Side-chain substitutions in a minibinder against a bacterial four helix bundle protein

The surface covered by the binder, on a bacterial four helix bundle protein, comprised the N-terminal loop and neighbouring helical faces, where hydrophobic side chains lay among charged ones. The binder was a three-helix design of 79 residues. All structures and binding outcomes were computational predictions, and none was measured.

Target sequence: MTIKSYKDLVVWQKGMDLVEMVYQVTKSFPKEELYGLTNQIRRAVVSIPSNIAEGHARHSTAEYRNFLSIARGSLAEVETQLLIAERLKYIEQQQLTEILSVQTEVNKMVNALINKLAPTPPYLSVPRP

Starting binder sequence: SDEDDAAIERAFRLHEGPIEEYHRKARAILADPDLSPEEKEEAIDRLFKRTKAKMKRMSEEAGGTDLAFLVVVDLLLVL

Co-folded model of the target and the binder:
Amino acid sequence: MTIKSYKDLVVWQKGMDLVEMVYQVTKSFPKEELYGLTNQIRRAVVSIPSNIAEGHARHSTAEYRNFLSIARGSLAEVETQLLIAERLKYIEQQQLTEILSVQTEVNKMVNALINKLAPTPPYLSVPRP
Amino acid sequence: SDEDDAAIERAFRLHEGPIEEYHRKARAILADPDLSPEEKEEAIDRLFKRTKAKMKRMSEEAGGTDLAFLVVVDLLLVL
């Protein structure tokens, strides 16, 4: 563990970018969705950088991995909700592509960090089942 | 994509040494009783910047991707 803040993590910074993009595009969602899809996706996307930050503040790699796993779940939720929004015509294909590009980057970074924090198996010579 | 996953794995292997060196030196700074908390923060910041610059040159020479480099830089802060 270092003295450096979670704010220095690129994955956190890109997670914050994703929050901004989702809040921007959901401004144009039908107001009937305010307590539906809009509320759900905004809650899910905020959870991403929030859990990255909380994991970084913890004292163990196991806890760090657990919070990163929660962020990964929220990344999948946001992806699904963006796909729903595009199918419902709330956003255009180009908007979807731009936001998903960032979502995919964050997801790959989170997966890579989780994999590096994973415990070494007892029989390490065969890491795949 | 599978290409991105492979690039990230290559980057881990390329930078394993510099990452281990960073953490060894950071632990030594944190353990130094003659440094104030502020001095420790400043020393670690300088170490991080030097390590990142070395890793960036290595990544460019090896033809690594921007994504793979950013993941490995975050490993300096996570591990």
């Amino acid at each position: 563990m270092t003295i450096k803040s979670y704010k220095d993590l690129v994955v956190w910074q890109k997670g914050m970018d994703l929050v901004e993009m989702v809040y921007q595009v959901t401004k144009s969602f039908p107001k009937e969705e305010l307590y539906g899809l809009t509320n759900q996706i905004r809650r899910a996307v905020v959870s991403i950088p929030s859990n990255i930050a909380e994991g970084h503040a913890r004292h163990s790699t196991a806890e760090y991995r657990n919070f990163l796993s929660i962020a990964r779940g929220s990344l999948a939720e946001v992806e699904t909700q963006l796909l729903i929004a595009e199918r419902l015509k709330y956003i255009e294909q180009q908007q979807l592509t731009e936001i998903l590009s960032v979502q995919t980057e964050v997801n790959k970074m989170v997966n890579a960090l989780i994999n590096k924090l994973a415990p070494t198996p007892p029989y390490l010579s065969v890491p795949r089942p | 994509s599978d290409e991105d996953d492979a690039a990230i794995e290559r980057a881990f292997r390329l930078h394993e040494g510099p990452i281990e060196e960073y953490h060894r030196k950071a632990r030594a700074i944190l353990a130094d009783p003659d440094l104030s908390p502020e001095e420790k923060e400043e020393a670690i910041d300088r170490l991080f910047k030097r390590t990142k610059a070395k890793m960036k040159r290595m990544s460019e020479e090896a033809g690594g991707t921007d994504l793979a480099f950013l993941v490995v830089v975050d490993l300096l802060l996570v591990l």

Each candidate was made from, and compared with, the best design so far, termed the working design. Substitutions were carried forward only where stated.

(1) Leu67Val and Leu70Ile altered binder helix 3, where Leu67 lay against target Glu105, Lys108 and Met109, and Leu70 against target Val10. The pair left a far weaker predicted binder. Val67 reached only Glu105, although Ile70 added Met109. Shortening residue 67 may have cost coverage, but its effect was not isolated.

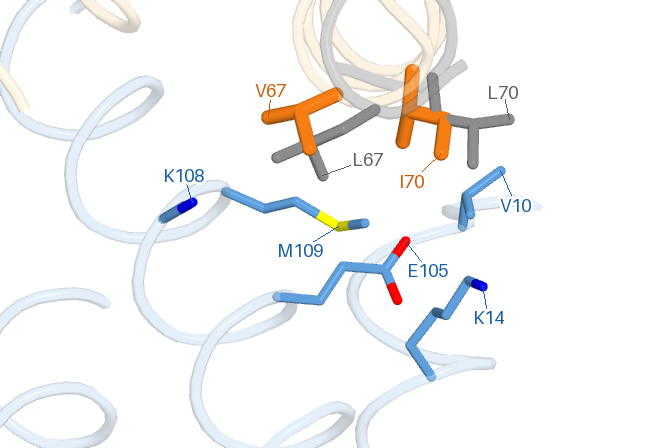
Leu67Val and Leu70Ile near target Val10, Glu105, Lys108 and Met109, with old side chains gray, new ones orange and target residues blue. These views use one predicted model apiece and draw its polar contacts as dashes; the text counts only contacts that most of the models share.

(2) Leu77Met replaced a helix 3 leucine that contacted target Lys4, Asp8 and Leu9. The prediction was a regression from the working design. Methionine kept these partners, but binder Leu75 lost target Leu113, possibly reflecting a shift in how the helix sat.

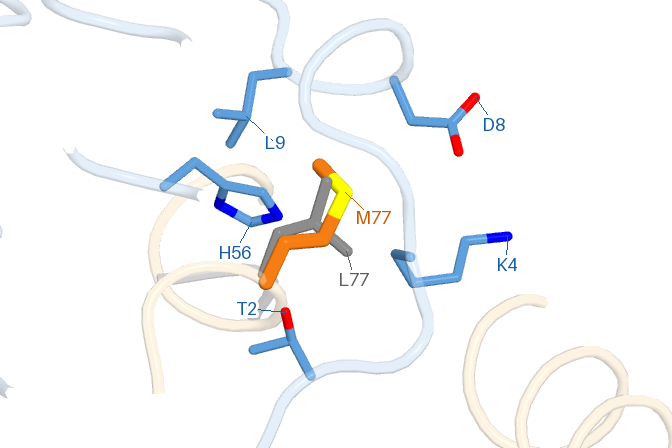
Leu77Met beside target Lys4, Asp8 and Leu9.

(3) Asp74Gly removed a helix 3 side chain that touched target Leu9 and Val10 and hydrogen-bonded to the backbone of Val10 and Val11. According to the model, affinity probably fell sharply. No reliable binding pose emerged, suggesting that the carboxylate, a good acceptor for backbone amides, had anchored the binder.

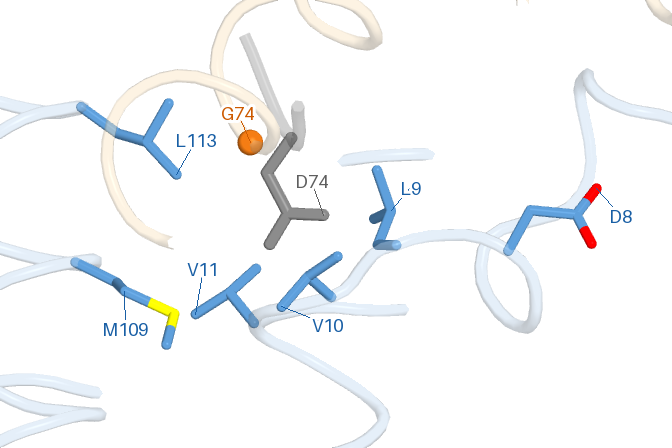
Asp74Gly with target Leu9, Val10 and Val11.

(4) Ile8Lys and Leu30Val changed helix 1 residues resting on target Ala112 and Ile3, respectively. The candidate was expected to bind much less readily. It could not be placed with confidence. Bringing a charge into a hydrophobic contact was a plausible cause, although the shorter residue 30 may have contributed.

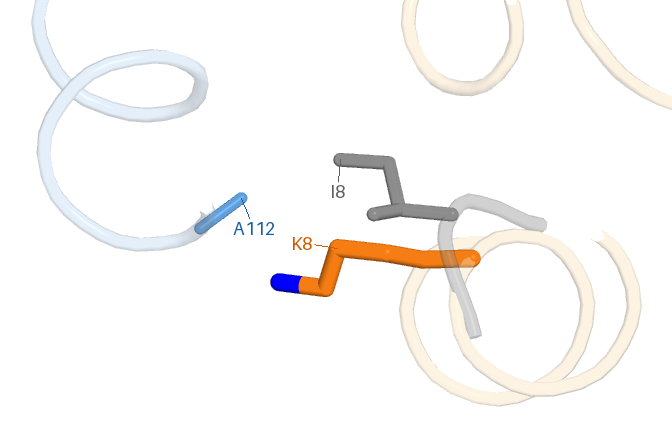
Ile8Lys beside target Ala112.

(5) Tyr22Asn replaced a helix 1 ring that grazed target Lys4, while Leu76Gln altered a helix 3 residue without a persistent target partner. Together they left a weaker predicted binder. Neither new residue engaged the target steadily, so the contacts offered little explanation; polar replacements may have disturbed the binder's own packing.

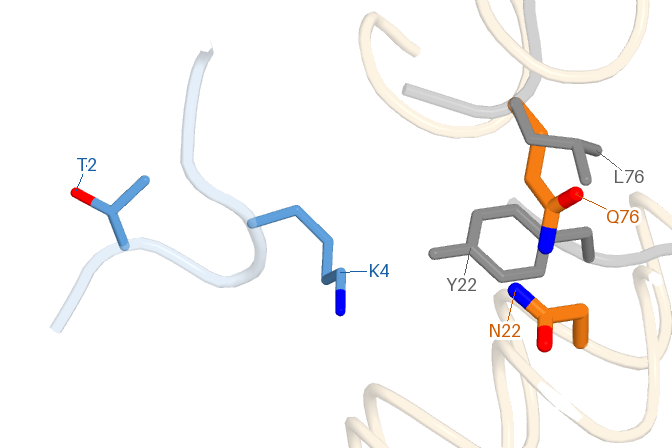
Tyr22Asn and Leu76Gln with target Thr2 and Lys4.

(6) Leu70Val shortened the helix 3 side chain lying on target Val10. The computed result fell below the working design. Valine still touched Val10, and the backbone of binder Leu77 gained a hydrogen bond to target His56. These contacts did not explain the decline, which might reflect valine's lower helix propensity.

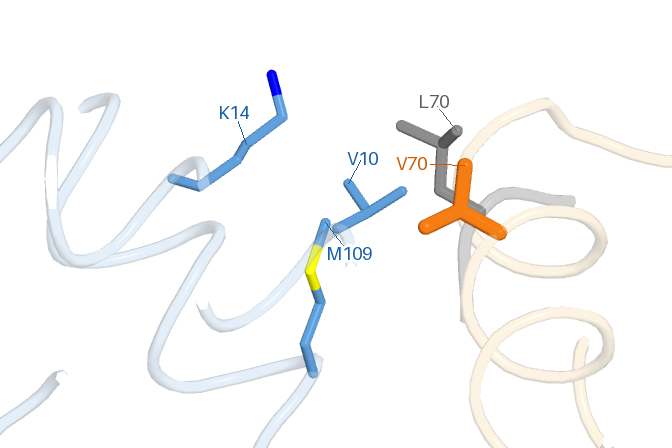
Leu70Val near target Val10, Lys14 and Met109.

(7) Asp4Lys reversed a helix 1 charge paired with target Lys108, and Leu30Glu replaced a leucine touching target Ile3. The model indicated that the pair probably lowered affinity. The new lysine formed a salt bridge with target Glu105, and binder Asp5 took over the bridge to Lys108. However, Glu30 left Ile3 and binder Leu67 left Lys108, so lost packing may have outweighed the new pairings.

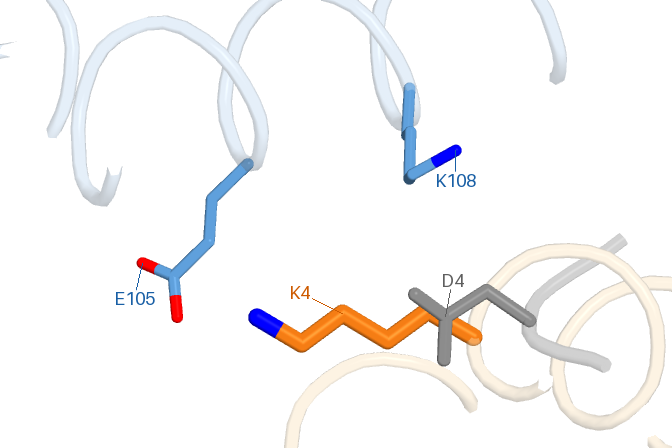
Asp4Lys with target Glu105 and Lys108.

(8) Leu77Arg introduced a charge where leucine met target Lys4, Asp8 and Leu9. The candidate was predicted to bind less readily. Both Arg77 and binder Phe48 lacked contact with target Lys4, consistent with repulsion between arginine and lysine.

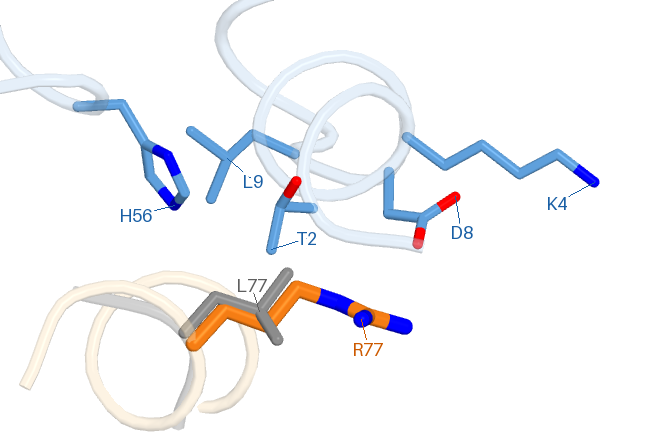
Leu77Arg near target Lys4, Asp8 and Leu9.

(9) Lys40Arg changed a helix 2 residue that brushed target Ile3, and Leu76Phe enlarged one with no lasting target contact. They left a much weaker binder in the model. Neither replacement held a target contact, and target Leu117 passed from binder Val78 to Leu75, hinting at a displaced C-terminal end.

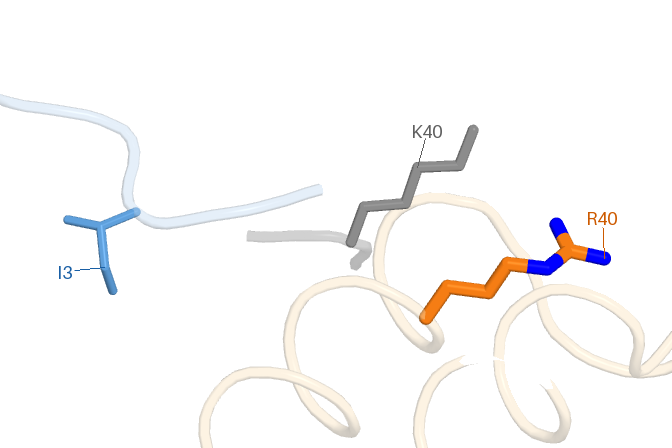
Lys40Arg beside target Ile3.

(10) Val71Met lengthened a helix 3 residue seated on target Met109 and Ala112. The prediction marked a step back from the working design. Met71 retained only Met109, while binder Leu67 and Leu75 lost target Lys108 and Leu113, respectively. The longer side chain may have wedged the helices apart.

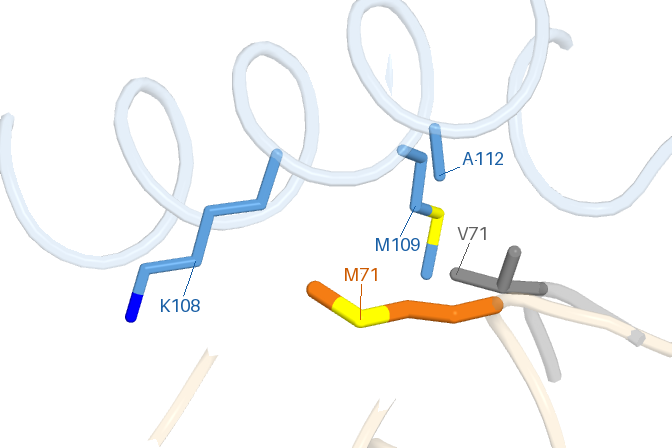
Val71Met with target Lys108, Met109 and Ala112.

(11) Tyr22Phe removed the hydroxyl from the ring that skimmed target Lys4. By the model's estimate, this probably raised affinity, and the candidate became the working design. Phe22 settled against target Ile3, presumably because a wholly nonpolar ring suited that aliphatic side chain.

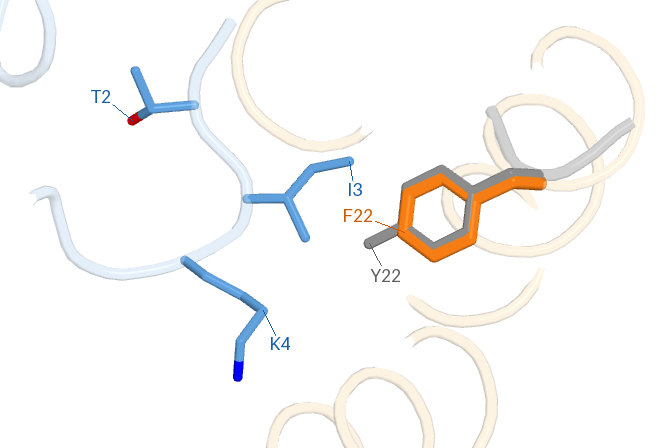
Tyr22Phe near target Thr2, Ile3 and Lys4.

(12) Leu77Tyr replaced the leucine on target Lys4, Asp8 and Leu9, and Leu79Ile changed the terminal residue, which lightly touched target Lys116 and Leu117. The candidate was expected to bind far less readily. Tyr77 kept those partners and its backbone hydrogen-bonded to target His56, but Ile79 had no stable contact. Binder Phe22 lost target Ile3, and binder Val78 lost target Leu113 and Leu117, suggesting that the new shapes disrupted nearby packing.

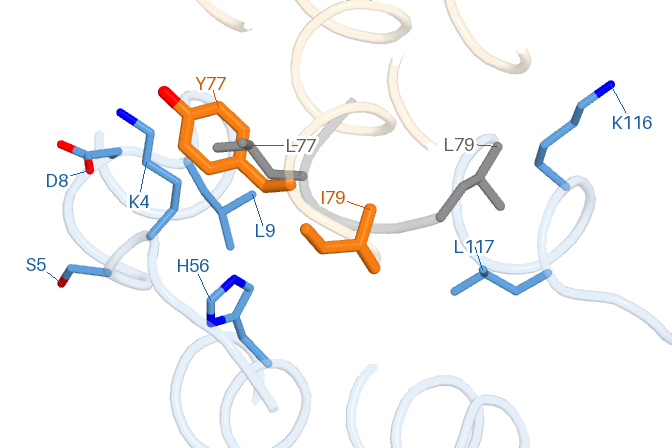
Leu77Tyr and Leu79Ile with target Lys4, Asp8, Leu9, His56, Lys116 and Leu117.

(13) Phe22Met exchanged the ring on target Ile3 for a flexible chain, alongside Leu76Phe at a position lacking a regular target partner. This left a far weaker predicted binder. Neither residue maintained target contact, and binder Val78 lost target Leu113. Both losing the ring at 22 and adding bulk at 76 could have contributed.

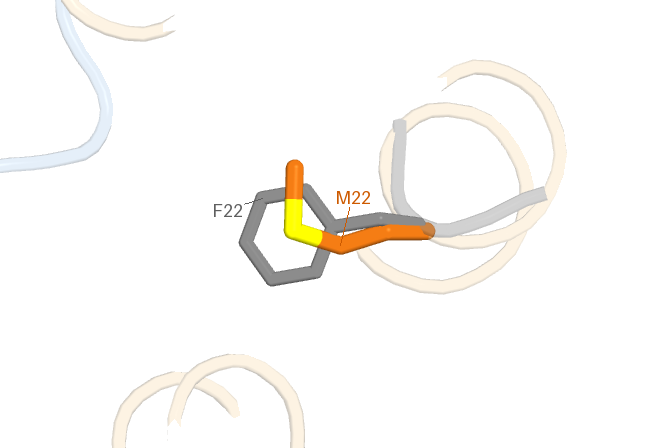
Phe22Met, with the earlier binder overlaid on the new pose and no target residue near enough to draw.

(14) Phe12Ile replaced a helix 1 ring then touching target Lys116, and Leu77Met changed the leucine on target Lys4, Asp8 and Leu9. The prediction improved on the working design, and both substitutions were carried forward. Ile12 made no persistent target contact, whereas Met77 kept its partners and added packing and a backbone-to-backbone hydrogen bond with target Ile3. Target Lys108 gained a hydrogen bond to the backbone of binder Ser1 and switched its salt bridge from binder Asp4 to Asp5. Since Leu77Met alone had been unfavourable, any benefit from it apparently depended on Ile12, Phe22 or both.

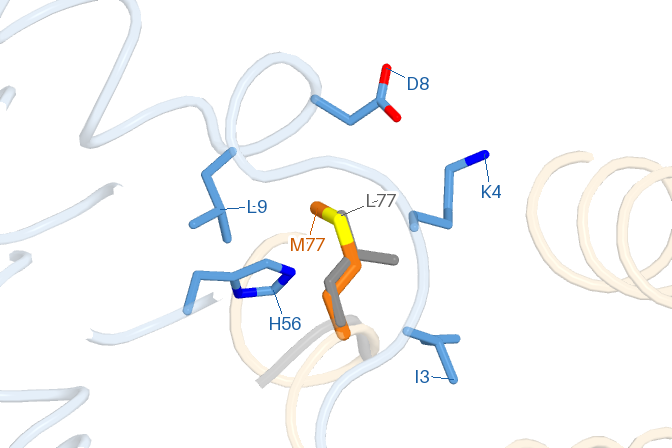
Leu77Met with target Ile3, Lys4, Asp8 and Leu9.

(15) Phe48Met replaced the helix 2 ring lying against target Lys4. According to the model, affinity was probably little altered, and the working design was retained. Methionine preserved the contact, suggesting that either nonpolar side chain could cover the lysine's hydrocarbon stem.

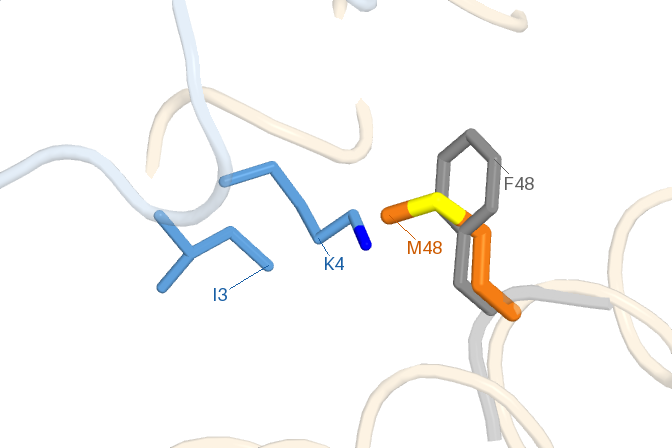
Phe48Met beside target Ile3 and Lys4.

(16) Met77Arg changed the residue spanning target Ile3, Lys4, Asp8 and Leu9. The candidate was predicted to bind much less readily. Arginine hydrogen-bonded to the Asp8 backbone but gave up Ile3 and Lys4, while binder Phe22, Asp45 and Phe48 also lost contacts with that loop. Charge repulsion near target Lys4 again seemed likely.

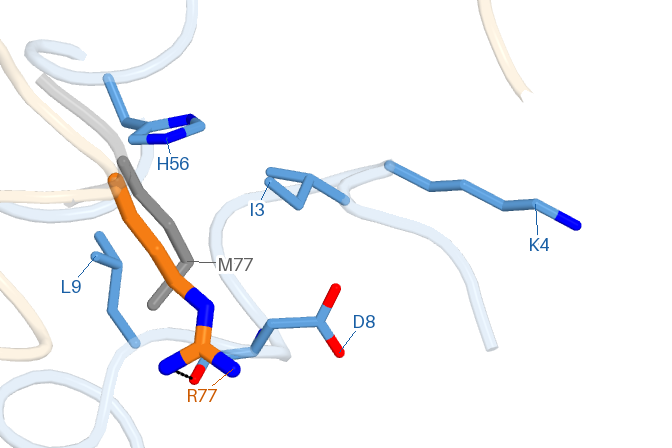
Met77Arg near target Ile3, Lys4, Asp8 and Leu9.

(17) Asp74Lys reversed the charge of the residue bonded to the backbone of target Val10 and Val11. It left the modelled binder far weaker. As with glycine, no dependable pose was found, plausibly because a lysine side chain cannot accept those hydrogen bonds.

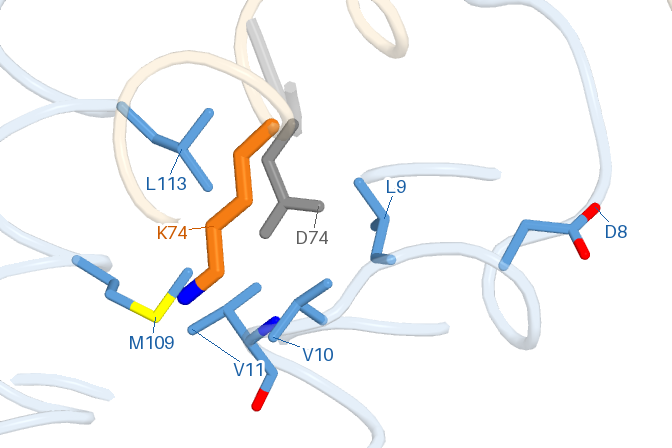
Asp74Lys, overlaid on the earlier design's pose, with target Leu9, Val10 and Val11.

(18) Leu67Tyr enlarged the residue on target Glu105, Lys108 and Met109, and Val78Ile the loop residue on target Tyr64 and Leu117. The prediction was a large regression from the working design. Tyr67 added hydrogen bonds to the target backbone and Ile78 reached target Leu9 and Leu113, but binder Ser1 and Met77 lost their backbone hydrogen bonds. The added bulk may have gained local contacts at the expense of overall fit.

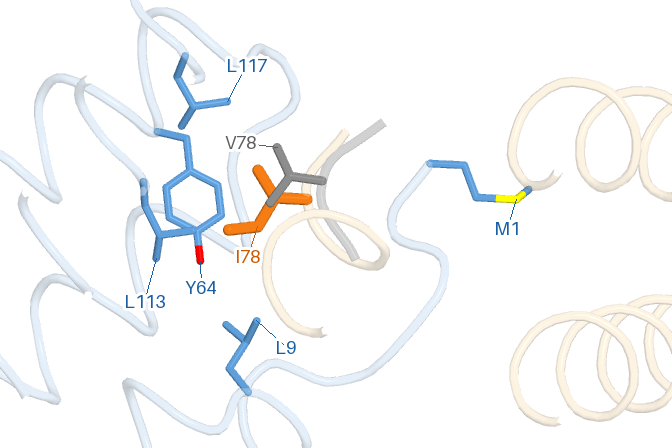
Val78Ile among target Leu9, Tyr64, Leu113 and Leu117.

(19) Asp5Glu lengthened the helix 1 acid paired with target Lys108. Leu79Val shortened the terminal residue, which by then lay on target Met1 and Ile3 and shared a backbone hydrogen bond with Met1. In the model, the pair probably lowered affinity greatly. Glu5 had no steady partner, Val79 kept only Ile3, and the backbone bonds of binder Ser1 and Met77 disappeared. Although binder Asp4 regained the Lys108 bridge, both ends of the chain seemed less well anchored.

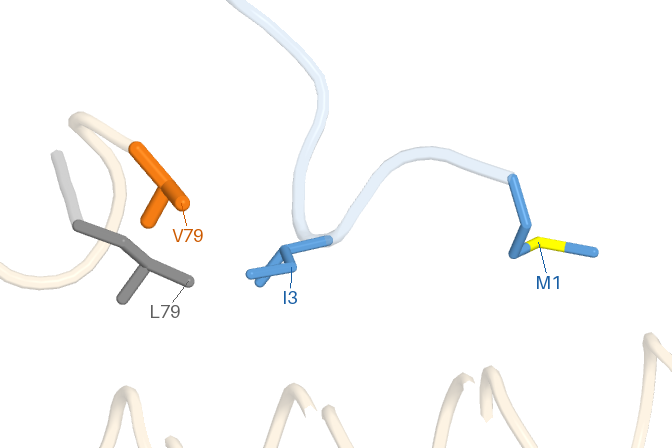
Leu79Val beside target Met1 and Ile3.

The best design overall was candidate 14, which carried Phe12Ile, Tyr22Phe and Leu77Met. It was predicted to bind better than the starting design, with a confidently modelled interface.

Final binder sequence: SDEDDAAIERAIRLHEGPIEEFHRKARAILADPDLSPEEKEEAIDRLFKRTKAKMKRMSEEAGGTDLAFLVVVDLLMVL

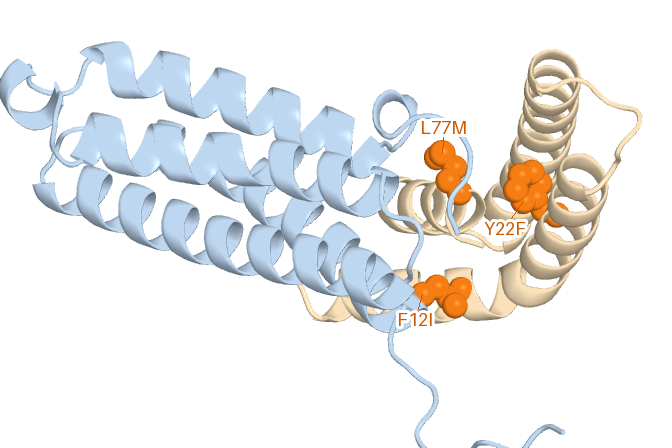
The final complex, with the target pale blue, the binder pale orange and side chains differing from the start as orange spheres.

Overall, the predictions favoured an interface carried by binder helix 3, with Asp74 accepting hydrogen bonds from the backbone of target Val10 and Val11. Around it they favoured closely sized aliphatic residues, binder Leu67, Leu70, Val71 and Val78, with the unvaried Leu75 completing the face. The target's N-terminal loop was best served by binder Phe22 and Leu79, by phenylalanine or methionine at 48, and by Met77 when Ile12 and Phe22 accompanied it. Binder Asp45 and Asp5 supplied acidic partners for target Lys4 and Lys108. The predictions disfavoured glycine or lysine at 74, arginine at 77, valine at 70 and methionine at 71. On the less direct evidence of paired substitutions, they also argued against charges at 8 and 30, tyrosine at 67 or 77, and replacing Leu76.